# Tuning a minibinder against an IS200-like transposase domain

The target is a transposase IS200-like domain-containing protein from Bacteroidota.

Target sequence: MEPGYYYHIYKDANGTENIFREDENYQFFPRQYARYLDEVVNTYAYCLIPNHFHLLVGVKEEEQLKSTFPKFGTLEKLISKQFANFFSSYTQSFNKVYDRRGSLFVKNFKRTPILDERQWQETFLYIHLNPVKHGFVKDHQDWKWSSWHAYQSLNRPLNLNRAYFNNFFDGWEHVRNIIEVKKEWLMNKNLE

Starting binder sequence: MKKFLKRLNKKELKKMTEDEAYKKLSKTGEEFIEEAVEKGEVKDEEELRQEVSDLIHFILIELH

The two are predicted to dock like this:
């Protein structure tokens, strides 16, 4: 992952496990995430579902990272280490609470570069529709654990950065108007 | 745009590589736009092209 670039990040739980079993897990994950990653990335969208998560992030600029972490080796190693530390911290706490052992997450998390404005827009929409895709809800607005409602509230889970939204959309009504066709794609089994 | 979705076969698209799916979606999109224009159903062709393009990108992200 490179400074100043955008990424779609997603990671599954190991095997058939859930990484979120209770409301407290959905509240704890964002706090730990912010602790390790707030100085490394800006988070523009998120969705937490029982067995995986999705993030839209921008890696902070090289100058900001050097200011915060003046003694690190390479920036790529710093970024990877902070994500690894976050996953380890969440796993250790989760294991302690549920009297569990071993890895909670699959070894490799996915990180897809976002190369242009359109890809950023569609990734943003995809992340918010993820609970619909997986059948947890029929309407993305009914999923409590995504950034959809955080964009219209003062609360910022995962230290959500809403400032860059207007660089990619013409306001929230633009998003409301375009998301419905995409929801239809996800739900309509007759498209086969 | 619901009519555009009806031209697609999700099962077939899932079996394709990203490049193959992009080419198929693009061709289907052009056919849809041409038909809509011919029927007089389009008020702003540039806006329709943008909407089709956005939906194609979303589908590619969702499938891959």
């Amino acid at each position: 992952m490179e400074p100043g670039y955008y990424y779609h990040i997603y990671k599954d739980a190991n095997g058939t496990e859930n990484i979120f079993r209770e409301d407290e897990n959905y509240q704890f994950f964002p706090r730990q995430y912010a602790r390790y990653l707030d100085e490394v990335v800006n988070t523009y969208a998120y969705c937490l579902i029982p067995n995986h998560f999705h993030l839209l992030v921008g890696v902070k600029e090289e100058e900001q990272l050097k200011s915060t972490f003046p003694k690190f080796g390479t920036l790529e190693k710093l970024i990877s280490k902070q994500f690894a530390n976050f996953f380890s911290s969440y796993t250790q706490s989760f294991n302690k609470v549920y009297d569990r052992r071993g890895s909670l997450f699959v070894k490799n998390f996915k990180r897809t570069p976002i190369l242009d404005e359109r890809q950023w827009q569609e990734t943003f929409l995809y992340i918010h529709l993820n609970p619909v895709k997986h059948g947890f809800v029929k309407d993305h607005q009914d999923w409590k654990w995504s950034s959809w409602h955080a964009y219209q509230s003062l609360n910022r889970p995962l230290n959500l950065n809403r400032a860059y939204f207007n660089n990619f959309f013409d306001g929230w009504e633009h998003v409301r108007n375009i998301i419905e066709v995409k929801k239809e794609w996800l739900m309509n089994k007759n498209l086969e | 745009m619901k009519k555009f979705l009806k031209r697609l076969n999700k099962k077939e698209l899932k079996k394709m590589t990203e490049d193959e799916a992009y080419k198929k979606l693009s061709k289907t999109g052009e056919e849809f736009i041409e038909e809509a224009v011919e029927k007089g159903e389009v008020k702003d062709e540039e806006e329709l092209r943008q909407e089709v393009s956005d939906l194609i990108h979303f589908i590619l992200i969702e499938l891959h």

Every structure and outcome here is a computational prediction, and none has been tested by experiment.

## Step 1: F58E/I59V

In the binder's fourth helix, Phe58 rests against the target's Tyr126, Leu129, Lys182 and Leu186, while Ile59 touches the target's Trp185. What happens when they become glutamate and valine?

Prediction: The variant is expected to bind worse, and it has no reliable pose. A charge among largely nonpolar neighbours is a plausible cause, though the two mutations cannot be separated. The starting design remains the parent, the best design so far on which each step builds.

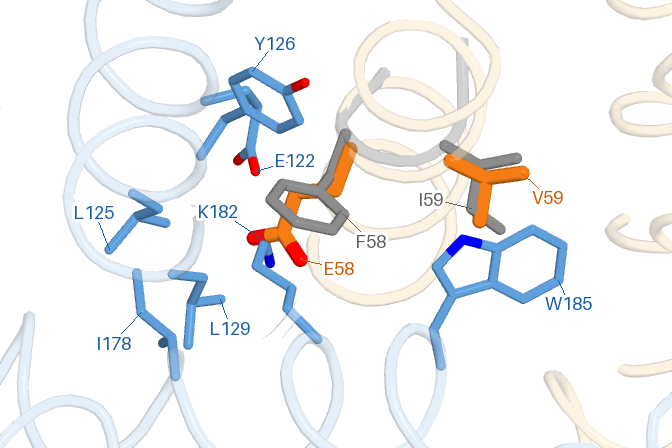
F58E/I59V laid onto the parent's pose, with old side chains in gray, new ones in orange, and target residues including Tyr126, Leu129 and Trp185 in blue. Throughout, dashed lines are the polar contacts of just the one model drawn; the text follows the consensus of the predictions, so the two can differ.

## Step 2: F58W

Can tryptophan, a larger aromatic, stand in for the binder's Phe58 against the target's Tyr126, Leu129, Lys182 and Leu186?

Prediction: The modelled interface deteriorates, and the binder's placement becomes uncertain. Aromatic character alone seems insufficient, perhaps because the double ring is too large for the space.

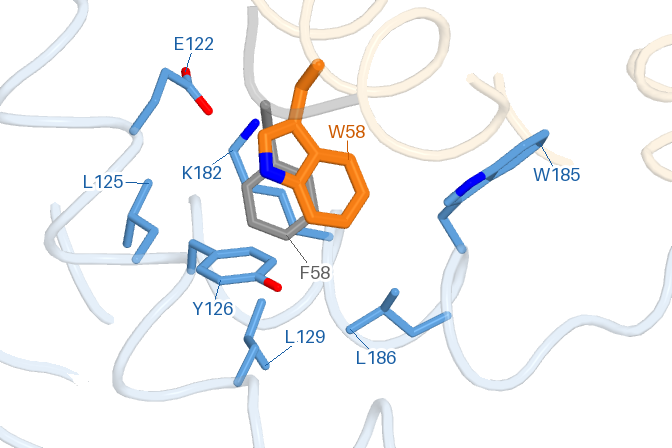
F58W among target residues including Tyr126, Leu129, Lys182 and Leu186.

## Step 3: F58R

Arginine offers a flexible stem and a flat, positive tip. How does it fare in place of the binder's Phe58, beside the target's Tyr126 and Leu129?

Prediction: This mutation is predicted to be harmful, and no dependable pose emerges. Arginine can stack on aromatic rings, but burying its charge near leucines probably costs too much. Phe58 stays.

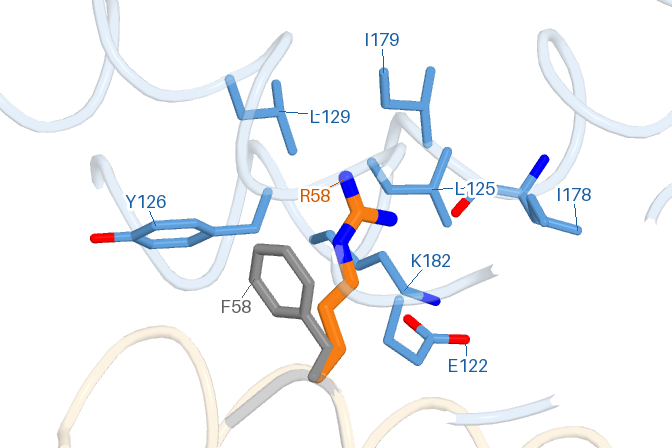
F58R overlaid on the parent's pose, near the target's Glu122, Tyr126, Leu129 and Lys182.

## Step 4: K10L

Lys10, in the binder's second helix, lies against the target's Trp185 and hydrogen-bonds to that residue's backbone. Its own backbone bonds to that of the target's Leu191. What does leucine do here?

Prediction: The design is predicted to bind worse, with no trustworthy pose to inspect. Leucine offers nonpolar surface, but its side chain cannot donate a hydrogen bond, which may explain the loss.

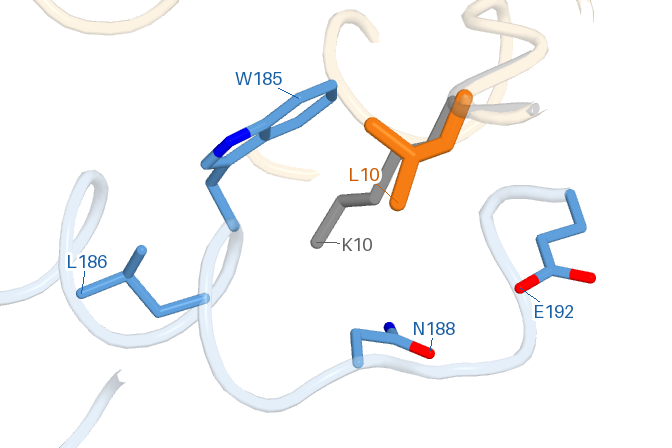
K10L placed on the parent's pose beside the target's Trp185, Leu186, Asn188 and Glu192.

## Step 5: L5E/K10L

Leu5, in the binder's first helix, nestles among the target's Val181, Glu184, Trp185 and Leu191. What if it becomes glutamate while the binder's Lys10, next to that same tryptophan, becomes leucine?

Prediction: The pair is predicted to be harmful and leaves the binding pose unresolved. Glutamate may suit this nonpolar and acidic patch poorly, but K10L is unfavorable alone, so the share due to L5E is unknown.

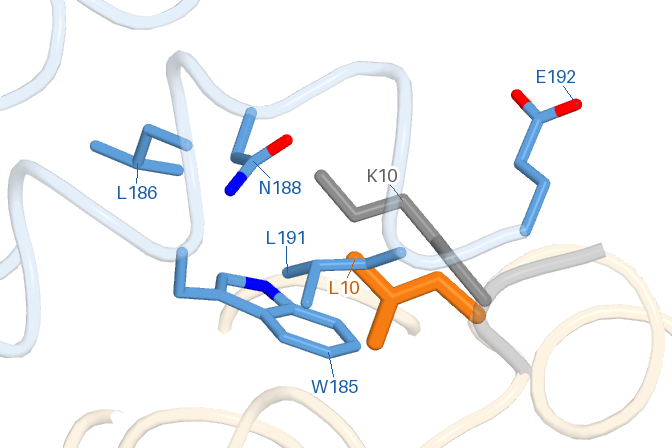
K10L from the double mutant, overlaid on the parent's pose near the target's Trp185, Leu191 and Glu192.

## Step 6: L55Y/F58K

On the binder's fourth helix, Leu55 touches the target's Val181, a turn away from where Phe58 meets the target's Tyr126, Leu129, Lys182 and Leu186. How do tyrosine at 55 and lysine at 58 compare?

Prediction: The modelled interface deteriorates, and the new contacts cannot be read with confidence. Lysine probably shares arginine's difficulty at position 58, while the tyrosine's own effect is not isolated. The starting design is still the parent.

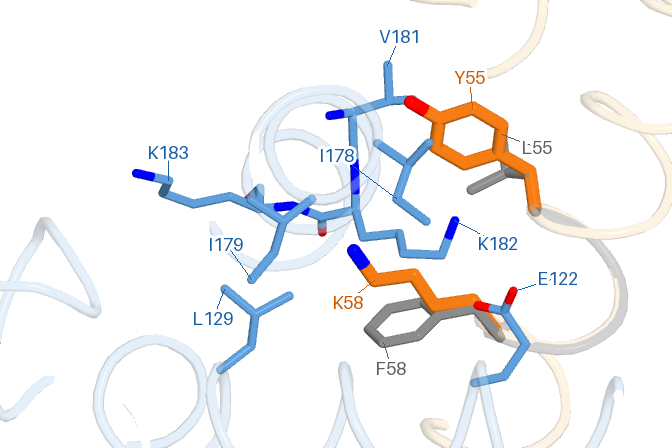
L55Y/F58K laid onto the parent's pose, with the target's Glu122, Leu129, Val181 and Lys182.

## Step 7: D54S

Asp54, in the binder's fourth helix, forms a salt bridge with the target's Arg118 and sits close to the negative charge of the target's Glu122. What follows from a small, neutral serine?

Prediction: The design is predicted to bind far better and becomes the parent. Ser54 hydrogen-bonds to the target's Glu122 and Lys182. The binder's Gln50 takes over from Ser53 in bonding to the target's Arg118, and the binder's Met1 loses contact with the target's Val181. Exchanging repulsion for hydrogen bonds apparently outweighs the lost salt bridge, so judge a charge by all its neighbours.

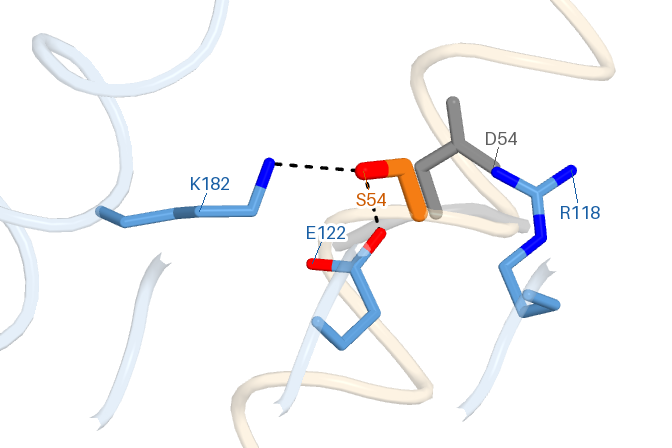
D54S with the target's Arg118, Glu122 and Lys182.

## Step 8: L5H

The binder's Leu5 contacts the target's Val181, Glu184, Trp185 and Leu191. How does this patch respond to histidine?

Prediction: The mutation is predicted to be harmful and is dropped. His5 keeps the other partners but misses the target's Leu191. Among several shifts elsewhere, the target's Trp185 loses the binder's Leu63 and picks up Leu55. A flat, polar ring probably fills this spot less well than a branched hydrocarbon.

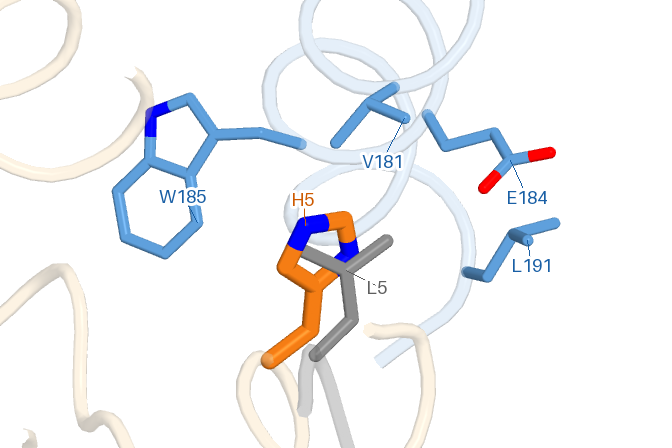
L5H amid the target's Val181, Glu184, Trp185 and Leu191.

## Step 9: T28I/S54D

Thr28, in the binder's third helix, has no consistent contact with the target, while the binder's Ser54 bonds to the target's Glu122 and Lys182. What comes of isoleucine at 28 with aspartate back at 54?

Prediction: The variant is predicted to bind worse, so Ser54 stays. Asp54 regains its salt bridge to the target's Arg118 and again lies near Glu122, and the earlier contacts of the binder's Met1 and Ser53 return. This fits the repulsion proposed in step 7, although T28I may also contribute.

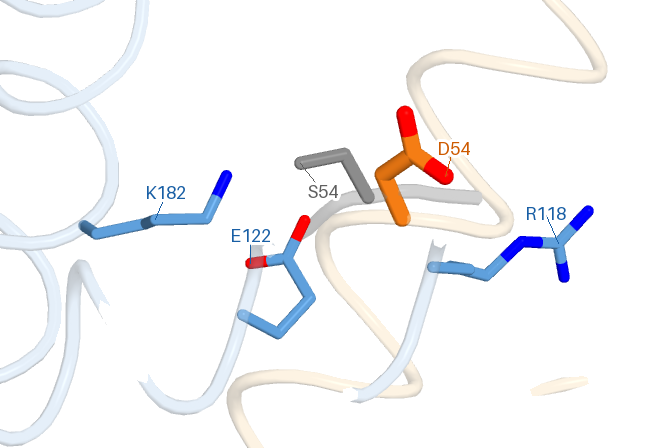
S54D beside the target's Arg118, Glu122 and Lys182.

## Step 10: I59F

The binder's Ile59 leans on the target's Trp185. What happens if phenylalanine brings an aromatic ring to that contact?

Prediction: The modelled interface deteriorates sharply, leaving no convincing pose. The binder already surrounds this tryptophan with several side chains, so there may be no room for a rigid ring.

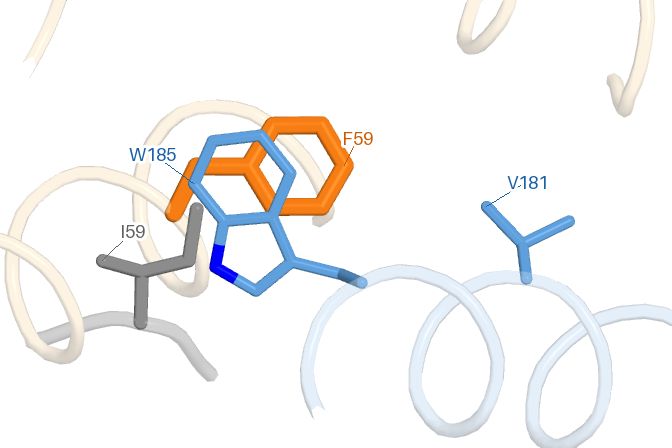
I59F next to the target's Val181 and Trp185.

## Step 11: L8H

Leu8, in the loop between the binder's first two helices, also presses on the target's Trp185. Can histidine take its place?

Prediction: The design is predicted to bind far worse. His8 leaves the tryptophan and only grazes the target's Leu191, which the binder's Leu5 no longer reaches. A new hydrogen bond from the binder's Lys10 to the backbone of the target's Leu186 does not compensate. Nonpolar cover for the tryptophan seems important, even when it comes from a loop.

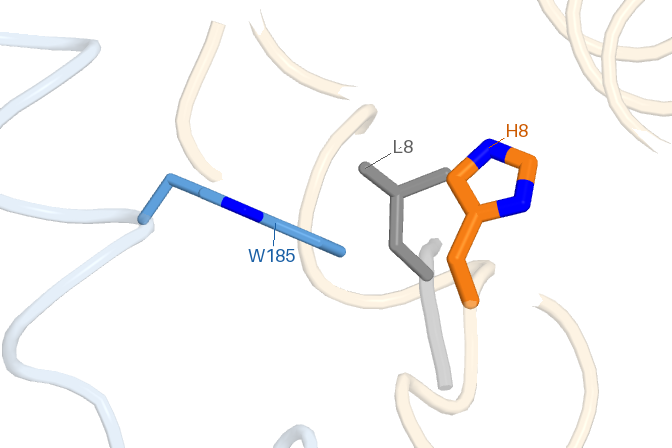
L8H with the target's Trp185.

## Step 12: F58W/I59V

In the current parent, the binder's Phe58 touches the target's Glu122, Leu125, Tyr126, Leu129, Lys182, Trp185 and Leu186, and the binder's Ile59 shares the tryptophan. What if 58 grows to tryptophan while 59 shrinks to valine?

Prediction: Together they are predicted to be very harmful, and the binder cannot be placed reliably. Trimming the neighbour does not rescue F58W, possibly because adjacent side chains on a helix point in different directions.

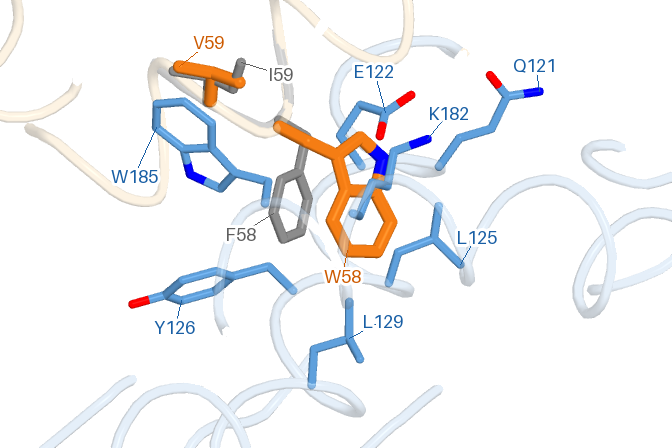
F58W/I59V superimposed on the parent's pose, near the target's Leu125, Tyr126, Leu129 and Trp185.

## Step 13: K2D

Lys2, in the binder's first helix, rests against the target's Glu184. Does reversing its charge with aspartate matter?

Prediction: The mutation is predicted to be harmless but brings no clear gain, so the parent keeps Lys2. Asp2 sits near the like charge of the target's Glu184, and the binder's Lys10 adds a bond to the backbone of the target's Leu186. Water may soften the repulsion this close to the chain's end.

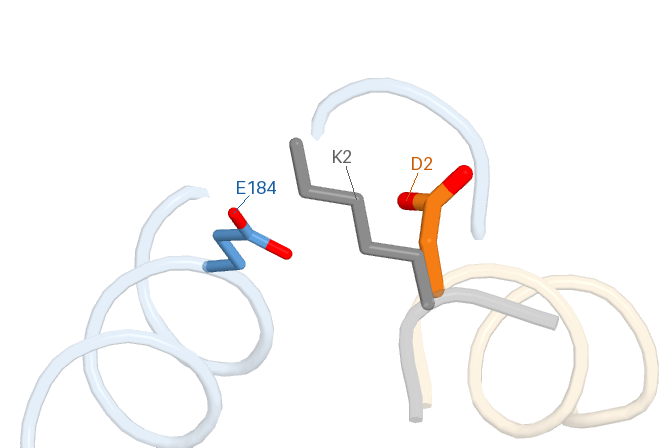
K2D beside the target's Glu184.

## Step 14: K2S/H57T

The binder's Lys2 contacts the target's Glu184, and His57, in the binder's fourth helix, lies against the target's Arg118. What do the smaller serine and threonine bring?

Prediction: The modelled interface improves, and both mutations join D54S in the parent. Ser2 hydrogen-bonds to the target's Glu184, while Thr57 touches the target's Glu122 as well as Arg118. Compact polar groups may suit these charged surfaces, but either mutation, or both, could supply the gain.

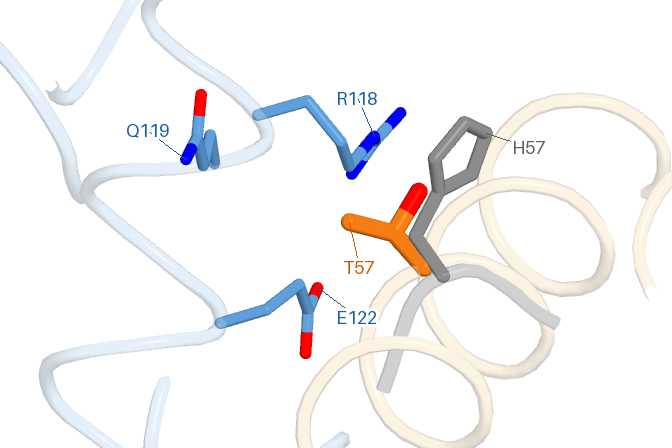
H57T with the target's Arg118, Gln119 and Glu122.

## Step 15: K10R

The binder's Lys10 now lies against the target's Trp185, Leu191 and Glu192 and bonds to the backbones of the first two. How does arginine, with the same charge, compare?

Prediction: The modelled interface is about as good as before, and Lys10 is retained. Arg10 keeps the packing and hydrogen bond with the target's Trp185 but gives up the other contacts. Together with step 4, this suggests that a long, positive hydrogen-bond donor is what counts here.

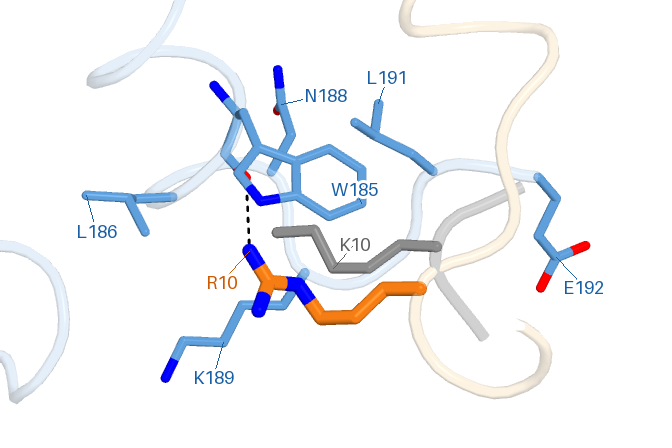
K10R near the target's Trp185, Leu186, Leu191 and Glu192.

## Step 16: S54D/F58I

The binder's Ser54 bonds to the target's Glu122 and Lys182, and its Phe58 fills the pocket around the target's Leu125, Tyr126 and Leu129. What results from aspartate at 54 and isoleucine at 58?

Prediction: This variant is predicted to bind far worse, and its pose is uncertain. Aspartate is already disfavored at 54, and isoleucine may be too short to fill the pocket, but its separate cost is unknown.

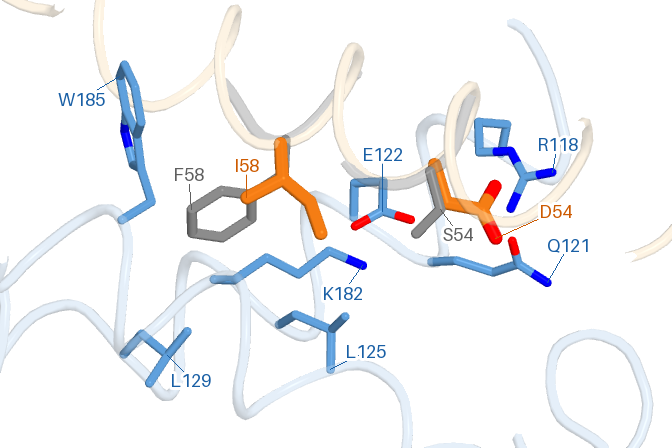
S54D/F58I laid onto the parent's pose, with the target's Arg118, Glu122, Leu125, Leu129 and Lys182.

## Step 17: D44N/E62D

Asp44, in a binder loop, makes no lasting contact with the target. Glu62, late in the binder's fourth helix, touches the target's Tyr126, Lys133 and Leu186. It also holds that lysine by a salt bridge and a backbone hydrogen bond, and bonds to the target's Trp185. What happens when 44 loses its charge and 62 is shortened?

Prediction: The pair is predicted to be helpful and is carried forward. Asn44 still has no steady target partner, and Asp62 keeps every interaction except the packing against the target's Lys133. The contacts do not explain the gain, and neither mutation can be credited alone.

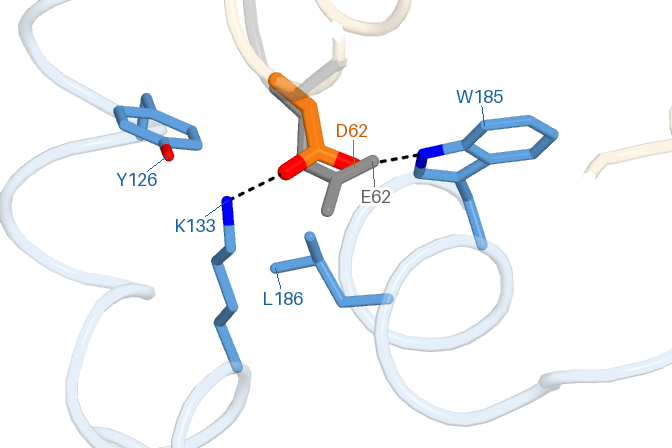
E62D among the target's Tyr126, Lys133, Trp185 and Leu186.

## What this target wants from a binder

The best design carries K2S/D44N/D54S/H57T/E62D and is predicted to bind far better than the start, with a confidently modelled interface.

Final binder sequence: MSKFLKRLNKKELKKMTEDEAYKKLSKTGEEFIEEAVEKGEVKNEEELRQEVSSLITFILIDLH

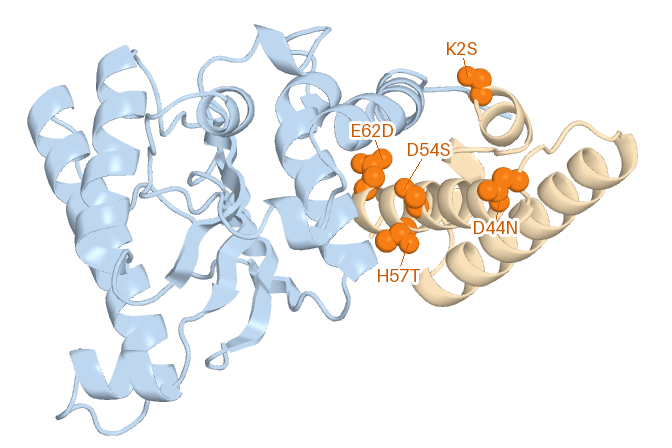
The whole final complex, with the target in pale blue, the binder in pale orange, and side chains that differ from the start as orange spheres.

The predictions favor a closely fitted nonpolar core. Binder position 58 prefers phenylalanine in the pocket around the target's Leu125, Tyr126, Leu129 and Leu186. Tryptophan and arginine fare worse there, as do combinations containing glutamate, lysine or isoleucine. The target's Trp185 is the other hub, covered by the binder's Leu5, Leu8, Ile59 and Leu63, with lysine or arginine at binder position 10 bonding to its backbone.

Around this core, the models favor small polar side chains. The clearest case is serine at binder position 54, bridging the target's Glu122 and Lys182. The binder's Ser2, Thr57 and Asp62 suit the target's Glu184, Arg118 and Lys133 respectively, though their support comes only from paired mutations.

The predictions argue against charge or extra bulk at binder position 58, phenylalanine at 59, histidine in place of the leucines at 5 and 8, and aspartate at 54, even though it offers a salt bridge.